Q: What is the target, and where does the binder sit on it?

A: It is a tautomerase cis-CaaD-like domain-containing protein from Aspergillaceae, possibly just one domain. The site spans strands and loops, mixing hydrophobic, polar and charged side chains.

Q: Here is the target sequence: MKSQRNKPRLLLALYARPKYPESYHYALLITPKITAVQNTKSLRAIKYHVKNTIENIKDRISQPWRFERVVIDDINPEPWLLAGVVIGKVVSQEHVERVFGETPVYQVDDPDKDKALTFDCRSWVVDAVERLQKSDVVSSLLGWETLERRAVEYVEGKKRMGRWNAGQDTSVKLRVPIIDWVTESEITT

And here is the starting 64-residue minibinder: MTEDERHYAEINELLAQASRNEITADEAIEKLLEIKKRTKNPKIKDLIKRLVEAYRDEGDFFGK

Folding the sequences together gives this model.
């Protein structure tokens, strides 16, 4: 189908957590189709995730979970971003964004204690991806267990090779590693 | 603009910077403690104490 040649891509993005190096922060990105030419320049994205950073409102300190949609002009200097994994092609960005807006965000004081105690950035992404799978607005979307395992294995492989070690030569500008699990090929190393 | 109003504005900007991942939690703590040394207002000192405790407990760019 000709309409799928240049569709935006949905990526699972994994961010480092400095205090918890054995876990990641999860986000979803929508990017243009990623090509060799595009990959040598800036890569724009829209980030979708939840965060619970500290707030002070009317002298009340809290950490509410909040959905955030952020336009990123170039993902390469994005702080703490380790890697992106293309997990599908976006058929309708409007519908994908509607799904994200409708995906519930829970708080620690919600009456449903199972959700309140287990909700985090990962569980939000899992729920969002599962909702997308039901609606046909992202093509080629694999099951979550497969997507997550492959994304984590990709990042862990890069870690074992020393990709983010201190003391690396800074004269070479590093790009965010990107692998496309739809085509099973690495786009950026 | 009073000195207290400037200190509240500095605190609010630090929280916004940390929330945008522009500074780390440790950097936010450092800068908050600098304000604490300068302020004479006990309400501002108490706010900073509570914020520093919160960042030390969580300490991550994304909270938990």
């Amino acid at each position: 189908m000709k309409s799928q040649r240049n569709k935006p891509r949905l990526l699972l993005a994994l961010y480092a957590r400095p205090k918890y190096p054995e876990s990641y922060h999860y986000a979803l990105l929508i990017t243009p189709k990623i090509t060799a030419v595009q990959n040598t320049k800036s890569l724009r994205a829209i980030k979708y995730h939840v965060k619970n950073t500290i707030e002070n409102i009317k002298d009340r300190i809290s950490q509410p979970w909040r959905f955030e949609r952020v336009v990123i002009d170039d993902i390469n200097p994005e702080p703490w971003l380790l890697a992106g994994v293309v997990i599908g092609k976006v058929v309708s960005q409007e519908h994908v964004e509607r799904v994200f807006g409708e995906t519930p965000v829970y708080q620690v004081d919600d009456p449903d204690k199972d959700k309140a105690l287990t909700f985090d950035c990962r569980s939000w992404v899992v729920d969002a991806v599962e909702r997308l799978q039901k609606s046909d607005v992202v093509s080629s979307l694999l099951g979550w267990e497969t997507l997550e395992r492959r994304a984590v294995e990709y990042v862990e492989g890069k870690k074992r090779m020393g990709r983010w070690n201190a003391g690396q030569d800074t004269s070479v500008k590093l790009r965010v590693p990107i692998i496309d699990w739809v085509t099973e090929s690495e786009i950026t190393t | 603009m009073t000195e207290d109003e400037r200190h509240y504005a500095e605190i609010n900007e630090l929280l916004a910077q940390a929330s945008r991942n522009e500074i780390t939690a440790d950097e936010a703590i450092e800068k908050l403690l600098e304000i604490k040394k300068r302020t004479k207002n006990p309400k501002i000192k108490d706010l900073i104490k509570r914020l520093v405790e919160a960042y030390r407990d969580e300490g991550d760019f994304f909270g938990k």

How are its mutants judged?

A: Each is compared with the parent sequence, meaning the best design so far. All structures, and all gains, losses or ties in binding, are computed rather than measured.

Q: Binder Leu47, in helix 3, rests against target Asn56 and Ile61. Would Leu47Gln bind more weakly than the parent sequence, or more strongly?

A: More weakly, by prediction. No reliable bound arrangement emerges, but a polar amide may suit Ile61 less than leucine does.

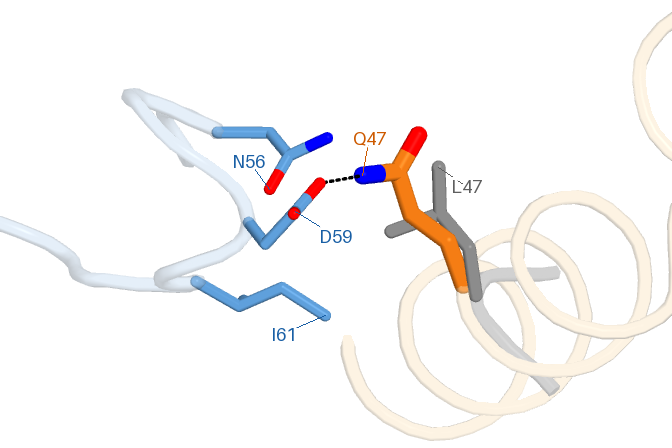
Leu47Gln, with the old side chain gray, the new one orange, and target Asn56, Asp59 and Ile61 blue. In every panel, a dashed line is a polar contact in that particular model; the description keeps to bonds found in a majority of the models.

Q: Binder Leu15, in helix 1, lies against target Asn56. Is Leu15Gln an improvement?

A: No, it's predicted to be a large step backward. The binder's placement becomes uncertain, suggesting that leucine's nonpolar bulk helps seat this helix.

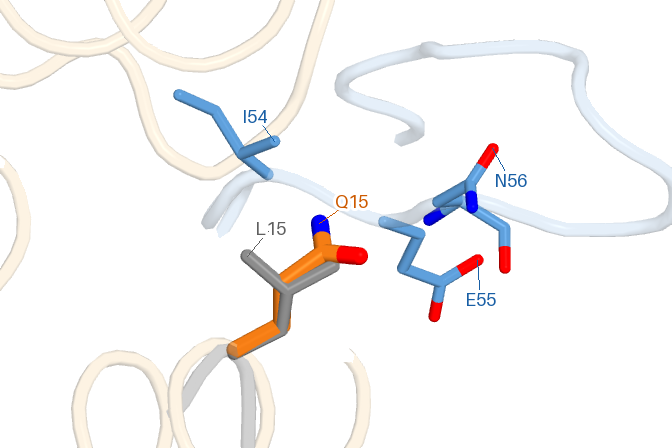
Leu15Gln laid onto the parent's pose, beside target Ile54, Glu55 and Asn56.

Q: Binder Arg50, in helix 3, leans on target Ile61. Would Arg50Glu strengthen the grip?

A: No, it weakens the predicted grip. Glutamate still touches Ile61, so the cost may come from placing a negative charge near target Asp59.

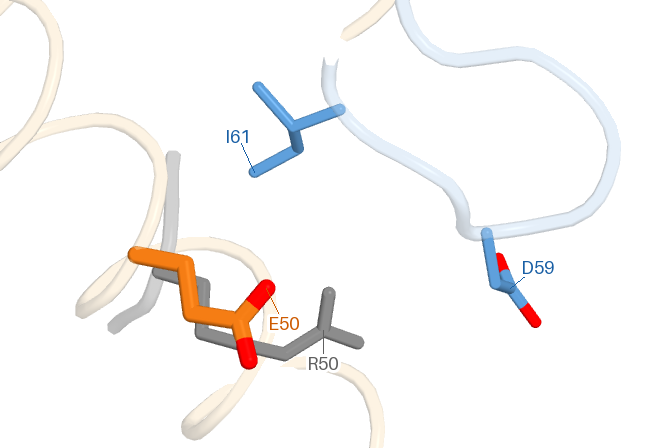
Arg50Glu with target Asp59 and Ile61.

Q: Binder Tyr55, in helix 3, contacts target Ile54, while Phe61, in the following loop, meets target Pro18 and Trp80. Would Tyr55Ile with Phe61Ile lose grip?

A: No, the modelled grip stays about the same, and neither substitution is kept. Ile55 still meets Ile54, and Ile61 retains Trp80 but not Pro18. Aromatic rings seem dispensable here, though the two effects could offset each other.

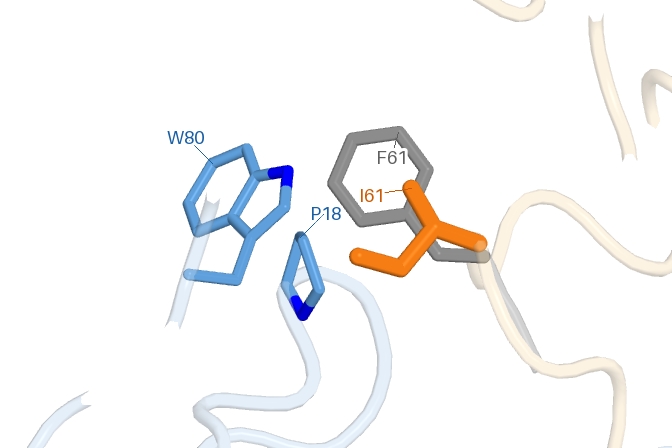
Phe61Ile with target Pro18 and Trp80.

Q: Binder Arg56, in helix 3, only grazes target Lys19. Is Arg56Tyr harmful or helpful?

A: Very harmful, as computed, with no dependable placement of the binder. So slight an original contact doesn't explain the loss.

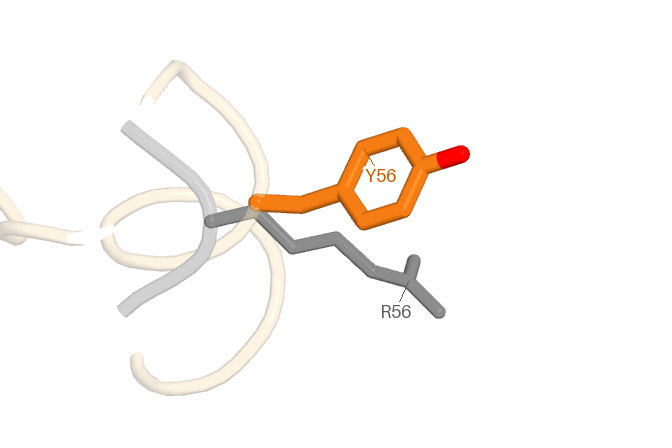
Arg56Tyr laid onto the parent's pose, with no target residue near enough to draw.

Q: Back at binder Leu47, against target Asn56 and Ile61, where does Leu47Asp land relative to the parent sequence?

A: Far below it in predicted binding, and the complex is poorly defined. Aspartate probably both sacrifices hydrophobic packing and repels target Asp59.

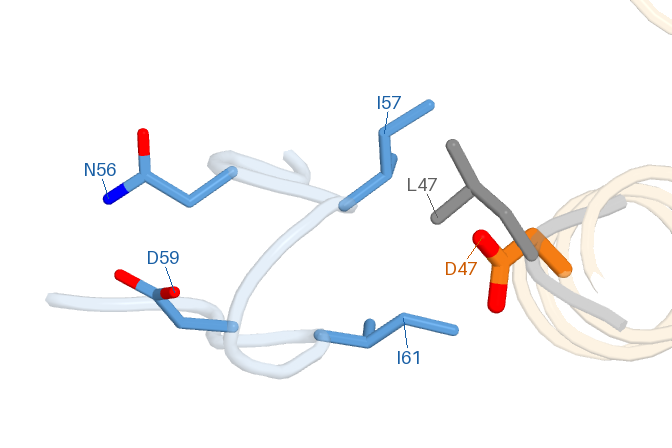
Leu47Asp with target Asn56, Ile57, Asp59 and Ile61.

Q: Binder Tyr8, in helix 1, has no lasting contact with the target. Would Tyr8Arg bind more weakly or more strongly?

A: More strongly, the prediction says, so this becomes the parent sequence. Arg8 forms a salt bridge with target Asp59. Binder Leu47 now also touches Asp59, and Arg50 hydrogen-bonds to its backbone, so the charge pair may steady that target loop against both helices.

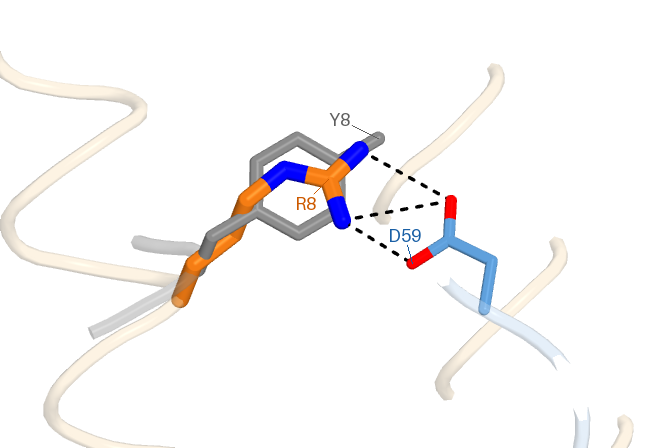
Tyr8Arg with target Asp59.

Q: In this parent, binder Phe61 rests on target Trp80. Is Phe61Pro an improvement?

A: Yes, a predicted improvement, and it is carried forward. Pro61 meets both Pro18 and Trp80, while binder Asp60 gains contacts with target Arg17 and Lys19. Proline's compact nonpolar ring also restricts the backbone, which may hold the loop in a suitable shape.

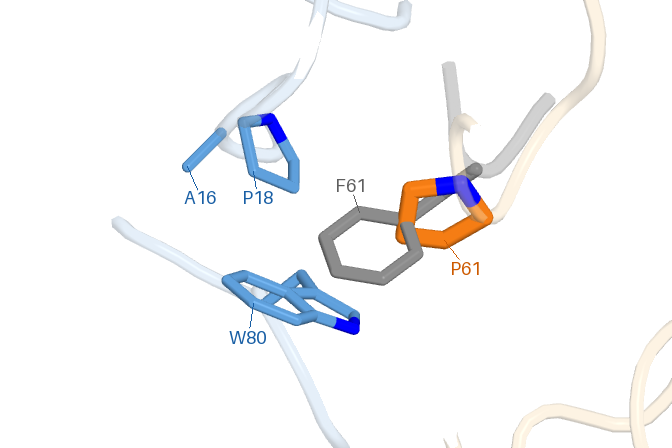
Phe61Pro with target Ala16, Pro18 and Trp80.

Q: In the binder's loops, Asn21 touches target Pro79, and Glu58 brushes target Lys19, Ile54 and Gln63. Would Asn21Leu with Glu58Met strengthen binding?

A: Yes, computed binding strengthens, and both join the parent sequence. Leu21 spans target Pro79 and Trp80. Met58 lies against Ile54 and hydrogen-bonds through its backbone to Lys19, while binder Asp60 lets go of target Lys19 and Tyr20. Added hydrophobic contact probably helps, but neither substitution can be credited alone.

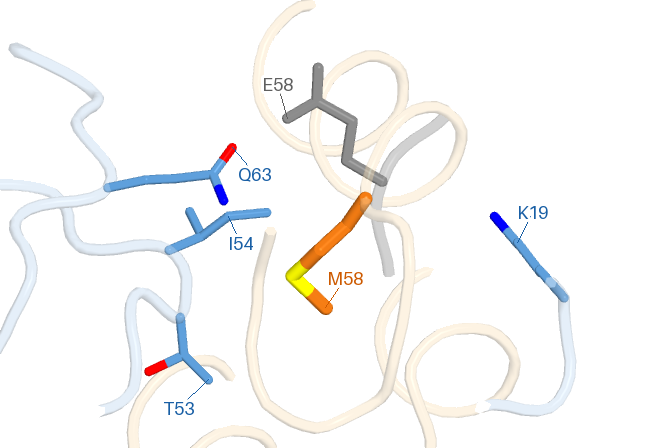
Glu58Met with target Lys19, Thr53, Ile54 and Gln63.

Q: Binder Asp60 lies against target Arg17 and forms a salt bridge with it. Would the Asp60Asn mutant lose grip?

A: Yes, its grip is expected to loosen. Asparagine is similar in size and still touches Arg17, but loses the salt bridge, which points to the charge as the useful feature.

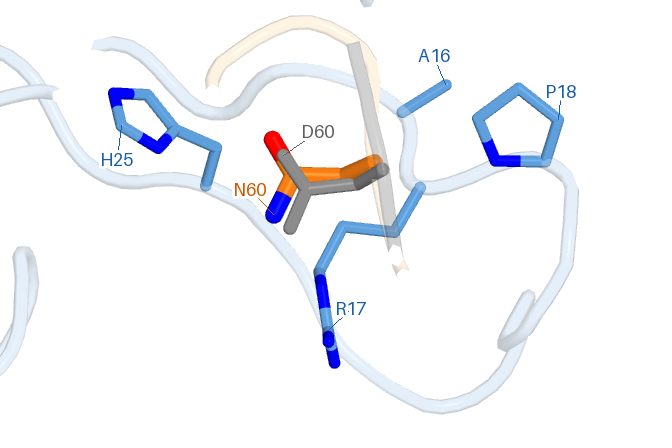
Asp60Asn with target Ala16, Arg17, Pro18 and His25.

Q: Binder Pro61 sits against target Pro18 and Trp80. Is Pro61Asn harmful or helpful?

A: Strongly harmful in the prediction. Asn61 leaves both partners and only skims target Thr53. Binder Phe62 and Lys64 lose their backbone hydrogen bonds to target Asn52, although binder Thr24 and Gly63 gain contacts. A more flexible, polar residue apparently lets the loop slip off its hydrophobic patch.

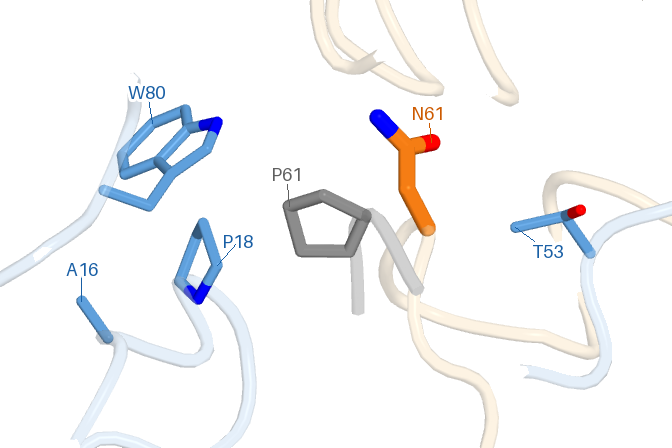
Pro61Asn with target Ala16, Pro18, Thr53 and Trp80.

Q: Binder Ser19, in helix 1, hydrogen-bonds to target Lys51 and Thr53. Where does Ser19Gln land?

A: Below the parent sequence, as modelled. Gln19 trades those bonds for one to the backbone of target Ile54, and binder Leu21 loses target Trp80. Glutamine is probably too long to reproduce serine's close fit.

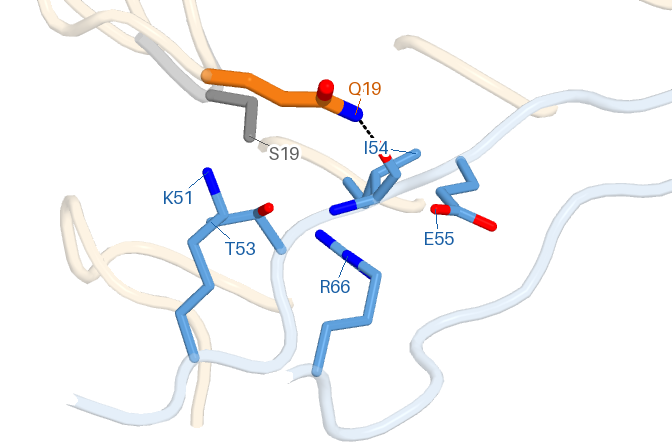
Ser19Gln with target Lys51, Thr53 and Ile54.

Q: Binder Arg56 now hydrogen-bonds through its backbone to target Lys19. Would Arg56Glu bind more weakly or more strongly?

A: Probably neither; predicted binding is roughly equal, and arginine stays. The backbone bond survives, though binder Leu21 again loses target Trp80. Charge seems unimportant here, so tyrosine's trouble may lie in its bulky ring.

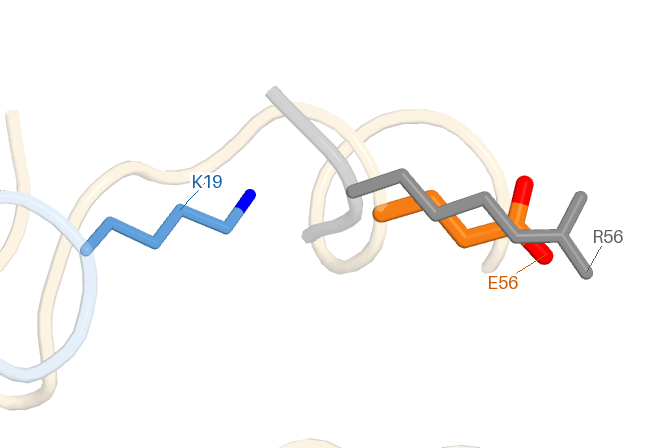
Arg56Glu with target Lys19.

Q: The binder's terminal Lys64 forms a salt bridge with target Asp120, bonds through its backbone to Asn52, and sits near the like-charged Arg17. Is Lys64Arg an improvement?

A: No, it's computed to be on par, so lysine remains. Arginine keeps all those interactions and adds packing against Arg17. Either positive side chain seems to serve.

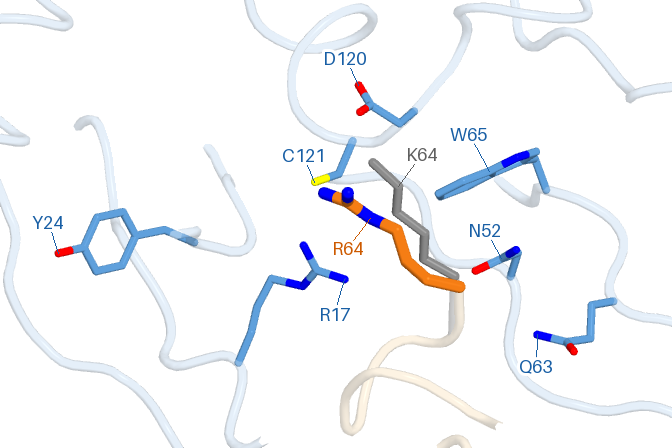
Lys64Arg with target Arg17, Asn52 and Asp120.

Q: Binder Leu47 currently touches target Asn56, Asp59 and Ile61. Would Leu47Thr strengthen the grip?

A: No, predicted binding stays roughly where it is, and leucine is retained. Thr47 gives up the packing but hydrogen-bonds to Asp59, while binder Asn12 loses its bond to Asn56. The short hydroxyl side chain may compensate where glutamine and aspartate do not, though those mutants have a different parent.

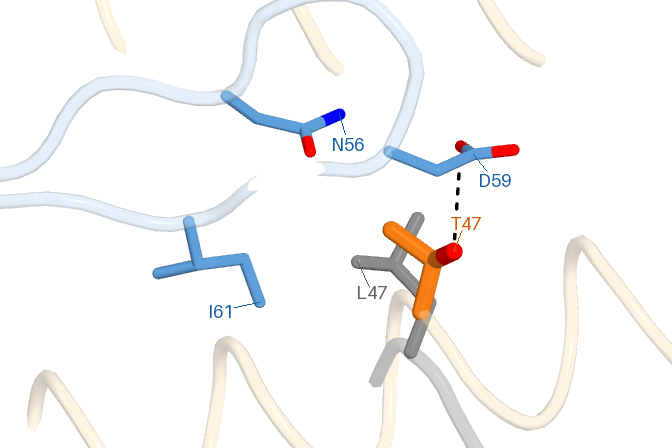
Leu47Thr with target Asn56, Asp59 and Ile61.

Q: Binder Leu15 now contacts target Glu55 and Asn56, and Leu47 still meets Asn56, Asp59 and Ile61. Would Leu15Glu with Leu47Glu lose grip?

A: Yes, the modelled grip loosens greatly, leaving no trustworthy bound structure. Replacing nonpolar packing with acids beside Glu55 and Asp59 is a plausible cause, but each substitution's share is unknown.

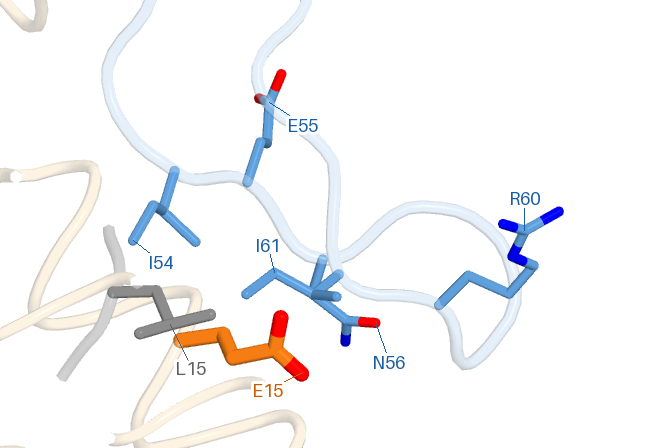
Leu15Glu with target Ile54, Glu55, Asn56, Arg60 and Ile61.

Q: Binder Leu21 covers target Pro79 and Trp80. Is Leu21Met harmful or helpful?

A: Harmful, by prediction. Met21 keeps only Pro79. Branched leucine may fit better than flexible methionine, although the Trp80 contact can't be the whole explanation, since Arg56Glu loses it without apparent cost.

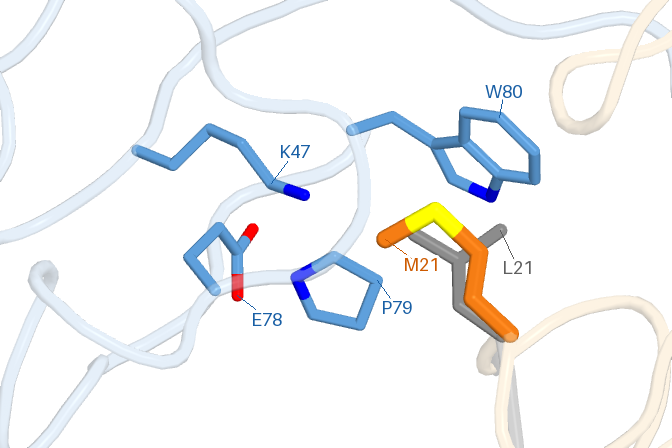
Leu21Met with target Lys47, Glu78, Pro79 and Trp80.

Q: Binder Tyr55 still rests on target Ile54. Where does Tyr55Ala land?

A: On par in computed binding, so tyrosine stays. Alanine hardly reaches Ile54, but binder Leu15 shifts from target Glu55 to Ile54, and Met58 picks up target Thr53. These neighbors may make up for the missing ring.

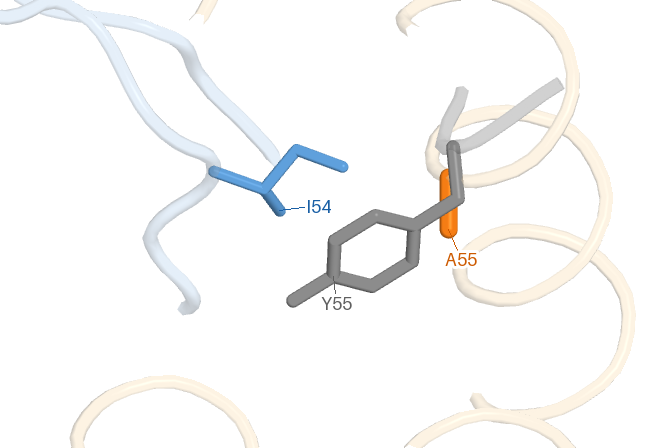
Tyr55Ala with target Ile54.

Q: Which design is best overall?

A: The one carrying Tyr8Arg, Asn21Leu, Glu58Met and Phe61Pro, which is predicted to bind far better than the start, in a confidently modelled complex. Its sequence is: MTEDERHRAEINELLAQASRLEITADEAIEKLLEIKKRTKNPKIKDLIKRLVEAYRDMGDPFGK

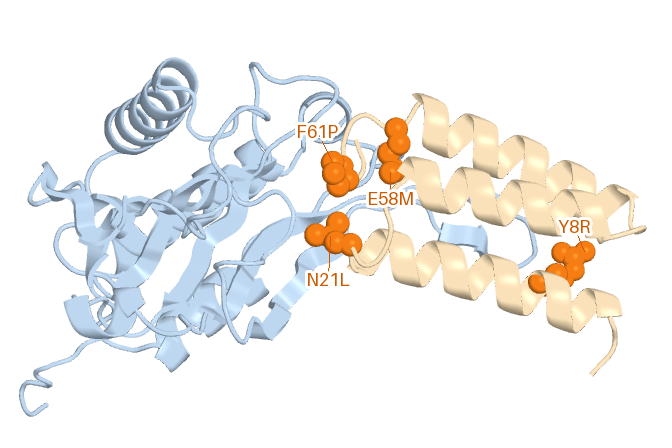
The whole final complex, with the target pale blue, the binder pale orange, and side chains that differ from the start as orange spheres.

Q: So what does this target want from a binder?

A: The predictions favor nonpolar side chains around target Pro18, Pro79 and Trp80, with proline at binder position 61 and leucine at 21. They also favor leucine at 15, against target Asn56, and either leucine or threonine at 47. Methionine at 58 covers target Ile54, though its benefit is seen only together with Leu21.

Among polar contacts, they favor binder Arg8 and Arg50 by target Asp59, binder Asp60 opposite target Arg17, and the small Ser19 beside target Lys51 and Thr53. Binder position 55 tolerates a smaller side chain, 56 accepts either charge, and 64 takes lysine or arginine.

They disfavor acids at binder positions 47 and 50, glutamine at 15, 19 or 47, methionine at 21, tyrosine at 56, and asparagine at 60 or 61.